A binder to this site on the FKBP-type domain of the Arabidopsis thaliana prolyl isomerase FKBP53 has to accommodate opposite charges at close quarters. The strands mix basic and acidic side chains with hydrophobic ones, and the adjoining loops offer lysines and exposed backbone. Every structure and binding outcome here is computed, with no affinity measurement behind it.

Target: GKTVSVRYIGKLQKNGKIFDSNIGKSPFKFRLGIGSVIKGWDVGVNGMRVGDKRKLTIPPSMGYGVKGAGGQIPPNSWLTFDVELINVQ

Starting antibody Fv: VH: QITLKESGPTLVKPTQTLTLTCTVSGFSLTEYYMHWIRQPPGKALEWLGVIWSDGDTNYNAAFMSRLTITKDNSKNQVVLTMNNMDPVDTATYYCARPEDYYDGLAYWGQGTLVTVSS VL: DIQMTQSPSSLSASVGDRVTITCKASQDIMDSLAWYQQKPGKAPKLLIYDASTRATGVPDRFSGSGYGTDFTFTISSLQPEDIATYFCQQYAINTWTFGQGTKLEIK

Folding the sequences together gives this model.
């Protein structure tokens, strides 16, 4: 339920293409564990401490599923993320 | 066994268009992205661009006005086209791909030297 | 664009020496950094990816460290076959960048 700030790079596992990142931008803030982000993030970021770095591999069922997202994420995509926890509020 | 091989002309005149082909084997272009990199003699590596497995591309801004990367998945070929060649474009040209699940270019072709002169 | 600046541009060392090369990114790239070895007339060879992970078959005298903007590549005990030019390269964005290279010679 806490608000966290992260640095991240998100890629399609199949082709390695970056579909989203905040490289060159401000850290991303979200409320952890309430479904404000994809399930894979709520699970994968849980338990991180400030300064922790994780590499997440997220199946479609915990990502964007059969629908995909925004034309950049095809249906049934596996995702990888590099995540650094910057802050907890 | 994964192989990559660059082929095409070794001598090009100024203003002509260069077309180089990277022929691959041991993997599918529908699954891996491919990069083109060049190296002028005695100088640093220069990244030219990438063609992603879905056919989308990203290019080095310095070259994007005259550079096109395309592919034919069924022929296992990735094609570099560079218009309006100049003597400063003399370089060894490489194609390369990453390892499975990692970025970083684990597999490189042997390279092909292209000389641009009258 | 993300610029990659290597230091030094060249260096000379003796067999058995510890060699250190640095790479600085113009902005935070997390650990999205690779190191390559290139011998004269050959294609580059990937040594380190994700800043610190050795590629398959790479001897353990080669190591990398760093996160964010400042990265270090180390050869713990220089061997004669390590004469090469070394490049860093970022892949934190879809437009990749190589450093200028560091030429390593044996005294």
């Amino acid at each position: 339920g806490k608000t966290v700030s992260v640095r991240y790079i998100g890629k399609l596992q199949k082709n390695g293409k970056i579909f989203d990142s905040n490289i060159g931008k401000s850290p991303f803030k979200f409320r952890l564990g309430i479904g404000s982000v994809i399930k894979g993030w709520d699970v994968g970021v849980n338990g991180m401490r400030v300064g922790d770095k994780r590499k997440l591999t997220i199946p479609p069922s915990m990502g964007y599923g059969v629908k995909g997202a925004g034309g950049q994420i095809p249906p049934n995509s596996w995702l990888t993320f590099d995540v650094e926890l910057i802050n907890v509020q | 066994q994964i192989t990559l091989k660059e082929s095409g002309p070794t001598l090009v005149k100024p203003t002509q268009t260069l077309t180089l082909t990277c022929t691959v084997s041991g993997f599918s272009l529908t699954e891996y992205y491919m990069h083109w990199i060049r190296q002028p003699p005695g100088k640093a590596l220069e990244w030219l661009g990438v063609i992603w497995s879905d056919g989308d591309t990203n290019y080095n801004a310095a070259f994007m006005s005259r550079l096109t990367i395309t592919k034919d998945n069924s022929k296992n070929q990735v094609v570099l086209t560079m218009n309006n060649m100049d003597p400063v474009d003399t370089a060894t040209y490489y194609c390369a791909r990453p390892e499975d699940y990692y970025d970083g270019l684990a597999y490189w072709g042997q390279g092909t030297l292209v000389t641009v002169s009258s | 664009d993300i610029q990659m600046t290597q230091s030094p541009s060249s260096l000379s060392a003796s067999v058995g020496d510890r060699v250190t090369i640095t790479c600085k990114a113009s902005q935070d790239i997390m650990d999205s950094l690779a190191w390559y070895q290139q011998k004269p007339g050959k294609a580059p060879k990937l040594l380190i990816y994700d800043a610190s992970t050795r590629a398959t078959g790479v001897p353990d005298r080669f190591s990398g460290s760093g996160y964010g903007t400042d990265f270090t590549f180390t050869i713990s005990s220089l061997q004669p076959e390590d004469i090469a030019t070394y490049f860093c390269q970022q892949y934190a964005i879809n437009t990749w960048t190589f450093g200028q290279g560091t030429k390593l010679e044996i005294k």

Binder residues carry H: for the heavy chain or L: for the light, and unprefixed residues belong to the target. Numbering is sequential along each chain and follows no antibody scheme.

At the start, the heavy chain meets the target's lysines, pairing H:Asp54 and H:Asp56 with Lys17 and H:Asp103 with Lys11. The light chain covers the strands, where L:Met30 lies against Arg7, Tyr8, Ile9, Asp82 and Val83 and also reaches the loop residue Ile23.

The first variant is L:Asn94→Val in CDR-L3, where the asparagine rests against Ile18 and hydrogen-bonds to its backbone. Predicted affinity falls sharply, and the starting design stays. The complex cannot be modelled with confidence, so the new contacts are unknown. A valine side chain cannot form a hydrogen bond, which is a likely part of the cost.

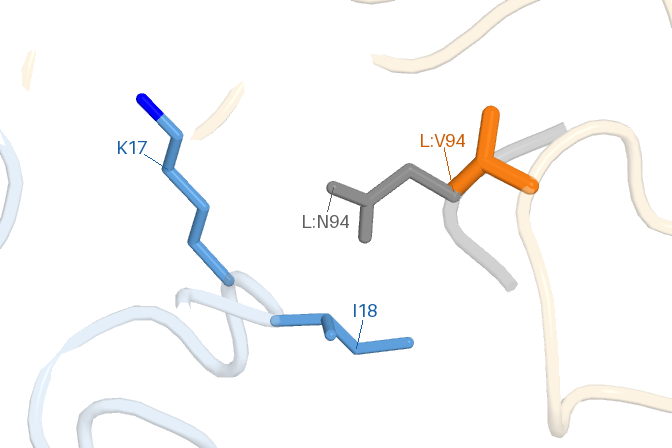
L:Asn94→Val near Lys17 and Ile18, with the old side chain gray, the new one orange and target residues blue. Throughout, dashed lines are the polar contacts of just the one model drawn; a bond that most other predictions lack is treated as absent in the text.

L:Ile93→Trp enlarges the neighboring residue, which packs against Ile23. This is predicted to weaken binding greatly and is dropped. No reliable pose emerges, but a plausible inference is that the bulky indole does not fit where the isoleucine sits.

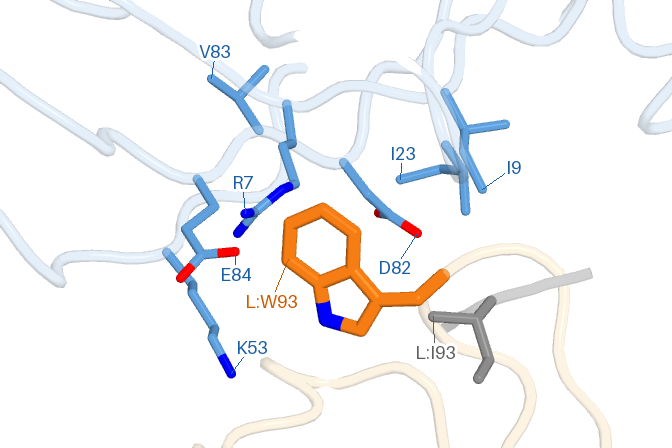
L:Ile93→Trp, with the old binder laid onto the new pose, amid target residues including Arg7, Ile9 and Ile23.

In CDR-H2, H:Ser53→Asp replaces a serine that only grazes Asn15. Predicted binding is slightly improved, making this the best design so far. The aspartate forms a salt bridge with Lys14 and both packs against and hydrogen-bonds to Asn15, while H:Tyr33 loses contact with Gly16. A carboxylate seems a reasonable match for this lysine-rich loop.

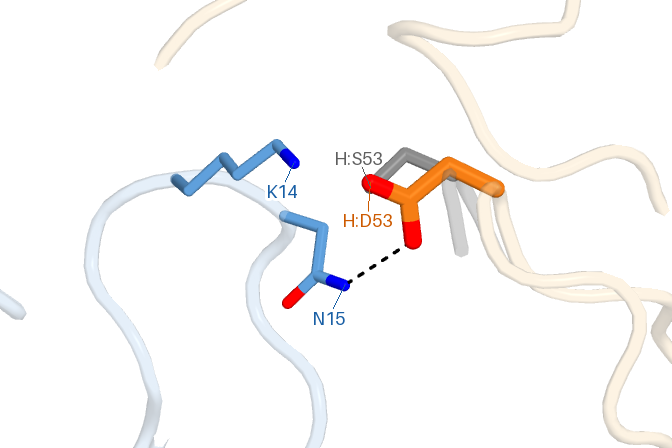
H:Ser53→Asp beside Lys14 and Asn15.

H:Asp103→Tyr changes the CDR-H3 residue that pairs with Lys11. Predicted binding is essentially unchanged, so the aspartate stays. The tyrosine lies against Lys11 and Gly16 and hydrogen-bonds to the Gly16 backbone. Elsewhere, H:Tyr33 gains a hydrogen bond to the Asn15 backbone and L:Asp50 a salt bridge with Lys55. These additions may simply offset the lost charge pair.

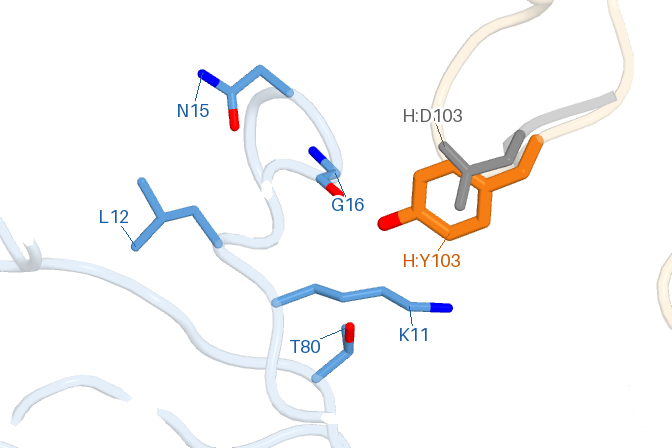
H:Asp103→Tyr with Lys11, Leu12, Asn15, Gly16 and Thr80.

H:Tyr33→Ser removes a CDR-H1 ring that leans on Asn15. Predicted affinity rises, and the mutation joins H:Asp53 in the best design so far. The serine has no lasting contact with the target, but H:Tyr102 now packs against Lys14 and Asn15 and hydrogen-bonds to the Lys14 backbone. The benefit appears indirect, perhaps because a smaller residue lets the surrounding loops settle against the target.

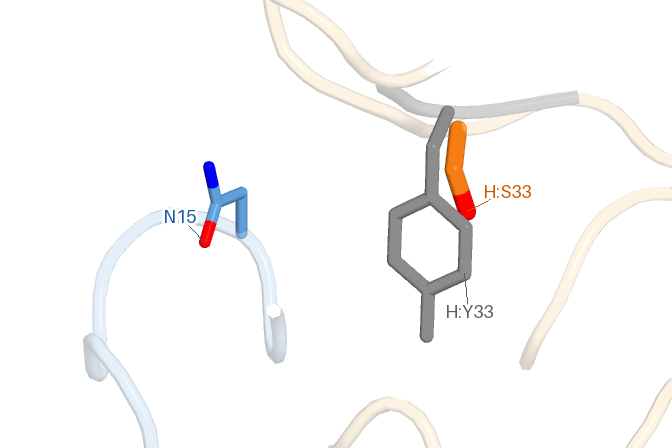
H:Tyr33→Ser next to Asn15.

In CDR-L1, L:Ile29→Val shortens a side chain in marginal contact with Ile9 and Ile23. Predicted binding is reduced, and isoleucine is retained. Valine brushes only Ile9. In the heavy chain, H:Trp52 loses Gly16 and H:Tyr102 loses Lys14, although H:Asp56 gains packing with Lys17 and H:Tyr101 with Gln13. The isoleucine may support the shape of its loop, but the contacts give no clear explanation.

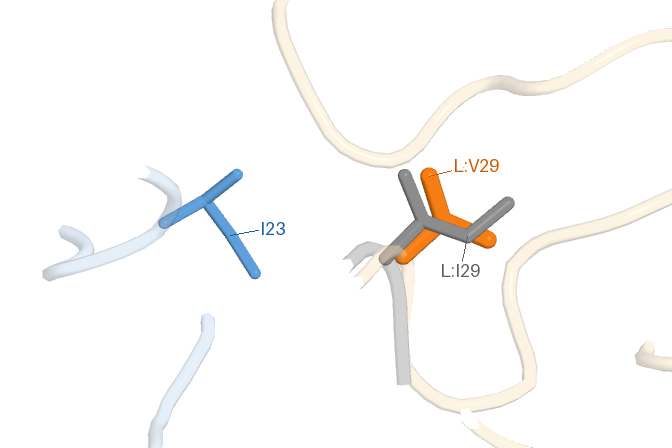
L:Ile29→Val near Ile23.

L:Ile93→Ser puts a small polar residue in place of the isoleucine that meets Ile23. Predicted affinity holds about level, and the mutation is not kept. Serine merely skims Ile18, while L:Gln27 picks up packing against Ile23. H:Tyr102 leaves Lys14 and Asn15 to contact Lys11 and hydrogen-bond to Thr80. The isoleucine's own contact thus looks dispensable, which supports bulk as the trouble with tryptophan.

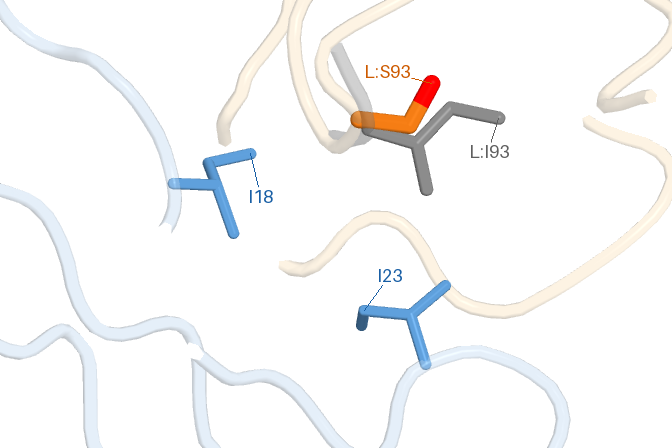
L:Ile93→Ser with Ile18 and Ile23.

H:Glu31→Asp shortens a CDR-H1 acid at the fringe of Lys14. There is little change in predicted binding, and glutamate remains. The aspartate is just as peripheral, and a new hydrogen bond from the H:Thr30 backbone to Lys14 brings no evident benefit. Keeping the same charge at the rim probably alters little.

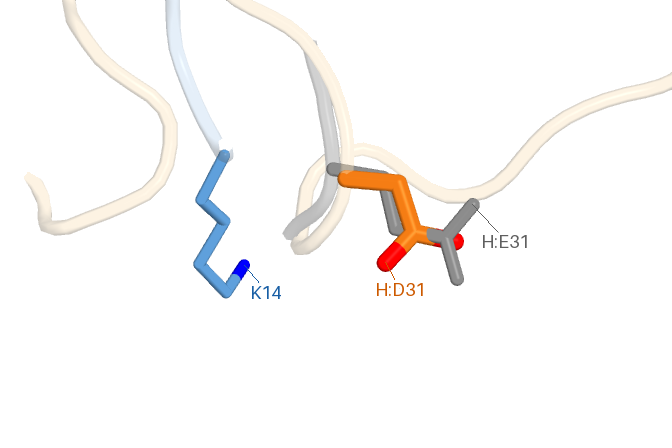
H:Glu31→Asp near Lys14.

L:Asp28→Phe replaces a CDR-L1 acid that forms a salt bridge with Arg7 but also sits near the like charge of Glu84. Predicted binding stays about the same, so the variant is set aside. The ring packs against Arg7 and L:Tyr67 gains a hydrogen bond to Glu84, while L:Met30 loses Arg7 and L:Ile93 loses Ile23. Removing an attraction and a repulsion together may be an even trade.

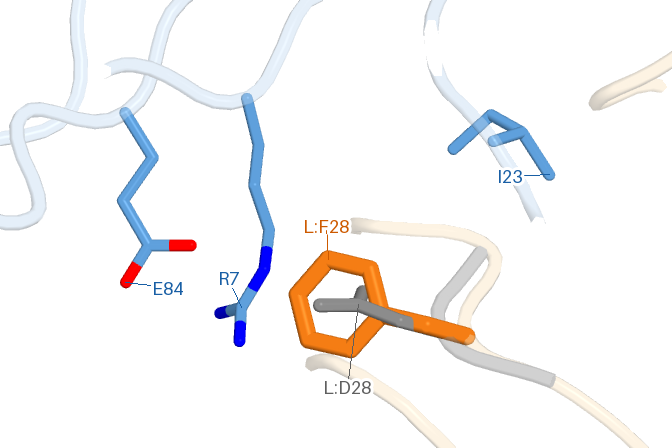
L:Asp28→Phe with Arg7, Ile23 and Glu84.

H:Trp52→Tyr swaps the CDR-H2 indole lying on Gly16 and Lys17 for a smaller aromatic. Predicted affinity hardly moves, and tryptophan stays. Tyrosine covers Asn15 and Lys17, and H:Asp56 adds packing against Lys17. H:Asp54 loses its salt bridge and H:Asp53 its packing against Asn15. Either ring seems able to supply a flat surface for this loop.

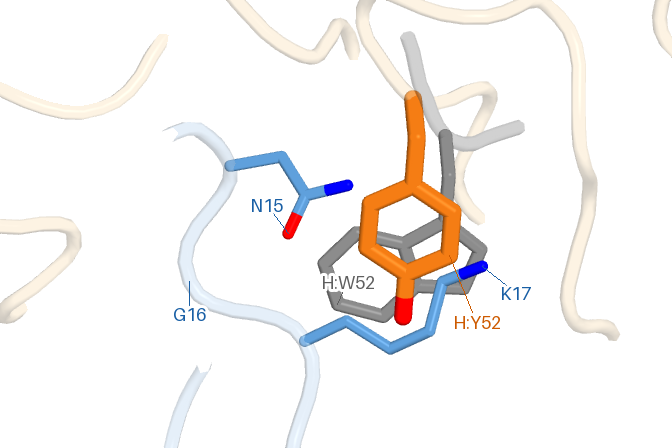
H:Trp52→Tyr against Asn15, Gly16 and Lys17.

L:Ile93→Val trims the side chain facing Ile23 by one carbon. This leaves predicted binding about where it was and is not carried forward. Valine still reaches Ile23, as might be expected of so similar a residue. H:Tyr102 releases Lys14 and Asn15 while H:Tyr101 settles against them and Gln13, suggesting that CDR-H3 has several comparable arrangements.

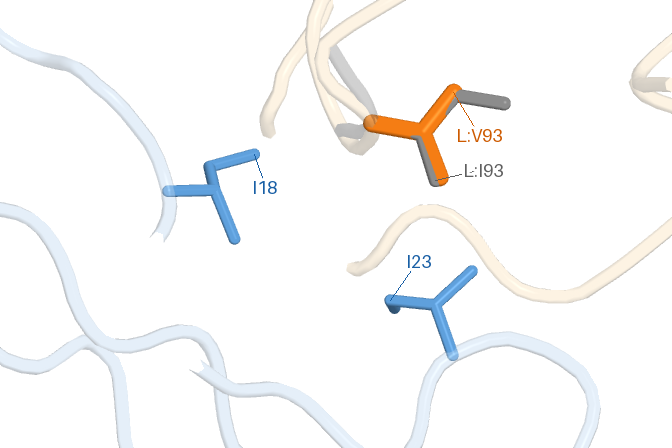
L:Ile93→Val with Ile18 and Ile23.

H:Asp53→Ser restores the original residue, giving up the aspartate that engages Lys14 and Asn15. Predicted binding is roughly unchanged, and the best design so far keeps aspartate. Serine still hydrogen-bonds to Asn15. H:Tyr102 loses its contacts with that loop, while H:Glu31, H:Asp56 and H:Asp103 gain packing against Lys14, Lys17 and Lys11, respectively. With H:Ser33 present, the Lys14 salt bridge apparently adds little.

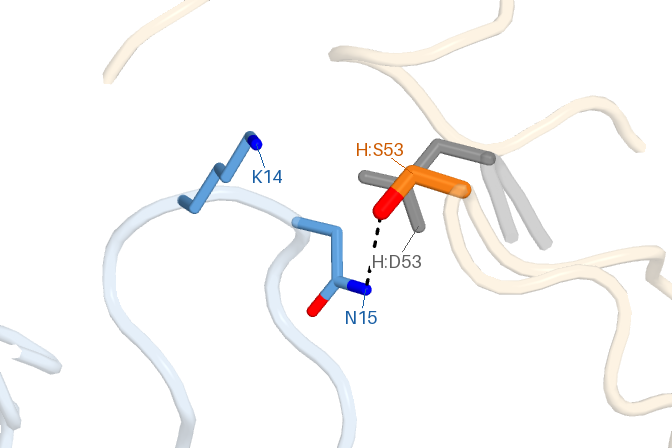
H:Asp53→Ser beside Lys14 and Asn15.

H:Trp52→Glu exchanges the ring over Gly16 and Lys17 for an acid. The mutation is predicted to diminish binding severely and is discarded. Glutamate packs against Lys17 without forming a salt bridge, H:Asp54 loses its own bridge, and H:Tyr102 lets go of Lys14. Since the tyrosine variant tolerates losing that same bridge, the likelier causes are the missing aromatic surface and the crowding of negative charge in CDR-H2.

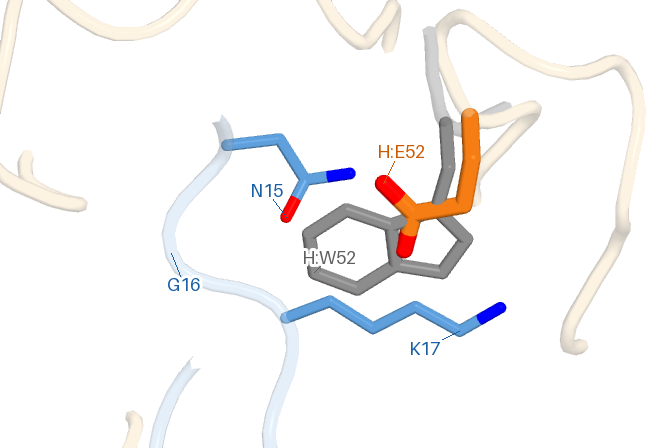
H:Trp52→Glu with Asn15, Gly16 and Lys17.

L:Asn94→Met places a flexible, nonpolar side chain where asparagine bonds to the Ile18 backbone. Predicted affinity falls, so asparagine is kept. Methionine finds no stable contact with the target, and the only gain is packing between L:Asp28 and Arg7. Together with the valine result, this suggests that the position needs the amide's hydrogen bond, even beside a hydrophobic target residue.

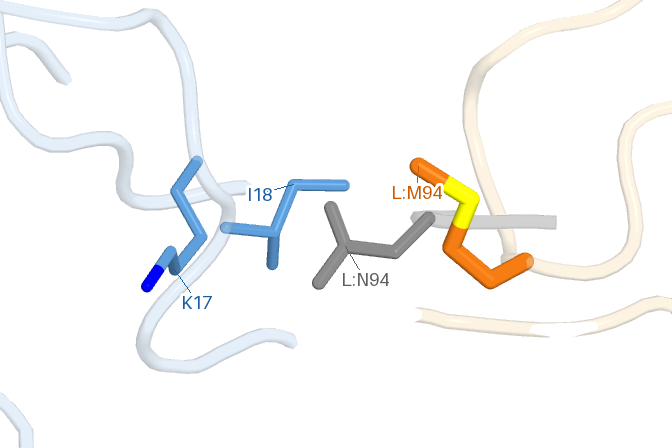
L:Asn94→Met near Lys17 and Ile18.

L:Ser32→Asn lengthens a CDR-L1 residue that scarcely reaches Ile9 and Asp82. It is predicted to strengthen binding and enters the best design so far. The asparagine hydrogen-bonds to both Lys11 and Asp82, while the framework residue L:Tyr67 loses its packing against Glu84. An amide can accept a hydrogen bond from lysine and donate one to aspartate, which probably suits this patch of mixed charge.

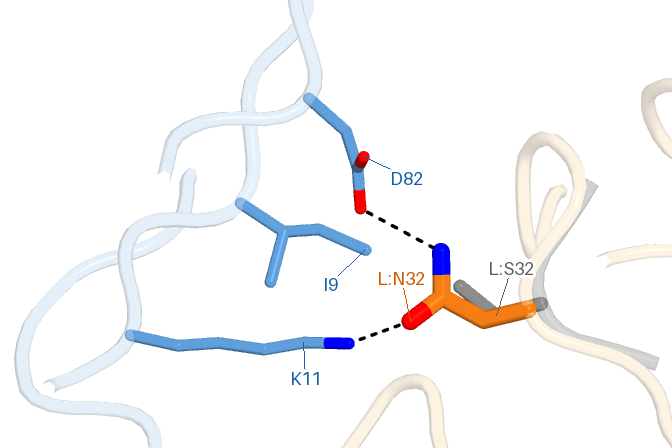
L:Ser32→Asn with Ile9, Lys11 and Asp82.

L:Asp28→Val puts a small hydrophobic residue in place of the acid paired with Arg7 and close to Glu84. Predicted affinity is much the same, and aspartate stays. Valine makes only glancing contact with Arg7 and Ile23, while packing appears between H:Tyr101 and Gln13, H:Asp103 and Lys11, and L:Tyr67 and Glu84. As with phenylalanine, relief from repulsion may balance the lost salt bridge.

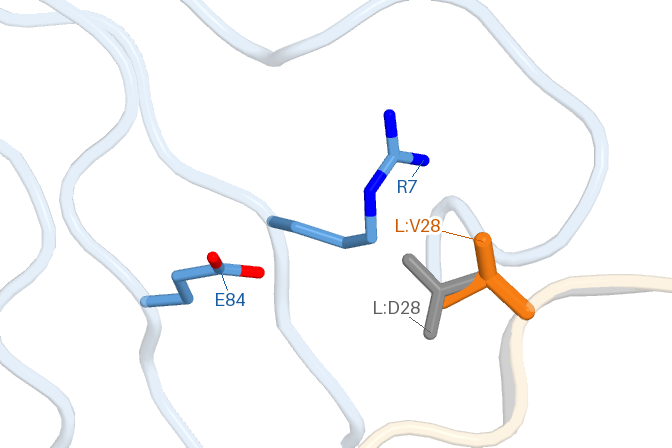
L:Asp28→Val near Arg7 and Glu84.

The best design overall is H:Tyr33→Ser + H:Ser53→Asp + L:Ser32→Asn. Its predicted binding is greatly improved over the start, and its interface is modelled with confidence.

Final design: VH: QITLKESGPTLVKPTQTLTLTCTVSGFSLTEYSMHWIRQPPGKALEWLGVIWDDGDTNYNAAFMSRLTITKDNSKNQVVLTMNNMDPVDTATYYCARPEDYYDGLAYWGQGTLVTVSS VL: DIQMTQSPSSLSASVGDRVTITCKASQDIMDNLAWYQQKPGKAPKLLIYDASTRATGVPDRFSGSGYGTDFTFTISSLQPEDIATYFCQQYAINTWTFGQGTKLEIK

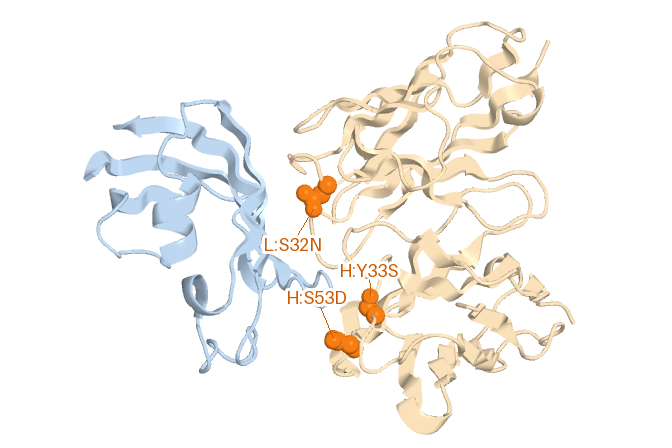
The whole final complex, with the target pale blue, the binder pale orange and the side chains that differ from the start as orange spheres.

For this target, the predictions favor neutral amides at two light-chain positions: L:Asn94 for the Ile18 backbone, and L:Asn32 to link Lys11 and Asp82. Against the loop from Lys14 to Lys17, they favor an aromatic residue at H:52, either tryptophan or tyrosine, and a small serine over tyrosine at H:33. Aspartate at H:53 offers at most a slight advantage. L:Met30 on the strands, L:Asp31 at Lys55, L:Tyr67 at Lys53, and H:Asp54 and H:Asp56 at Lys17 also carry the modelled interface, though no variant tests them directly.

Some salt bridges appear negotiable, since L:28 accepts phenylalanine or valine and H:103 accepts tyrosine with little predicted change. L:93 likewise tolerates residues smaller than isoleucine. The predictions argue against tryptophan at L:93, nonpolar replacements at L:94, shortening L:Ile29 to valine, and trading the ring at H:52 for another acid, however inviting the nearby lysines look.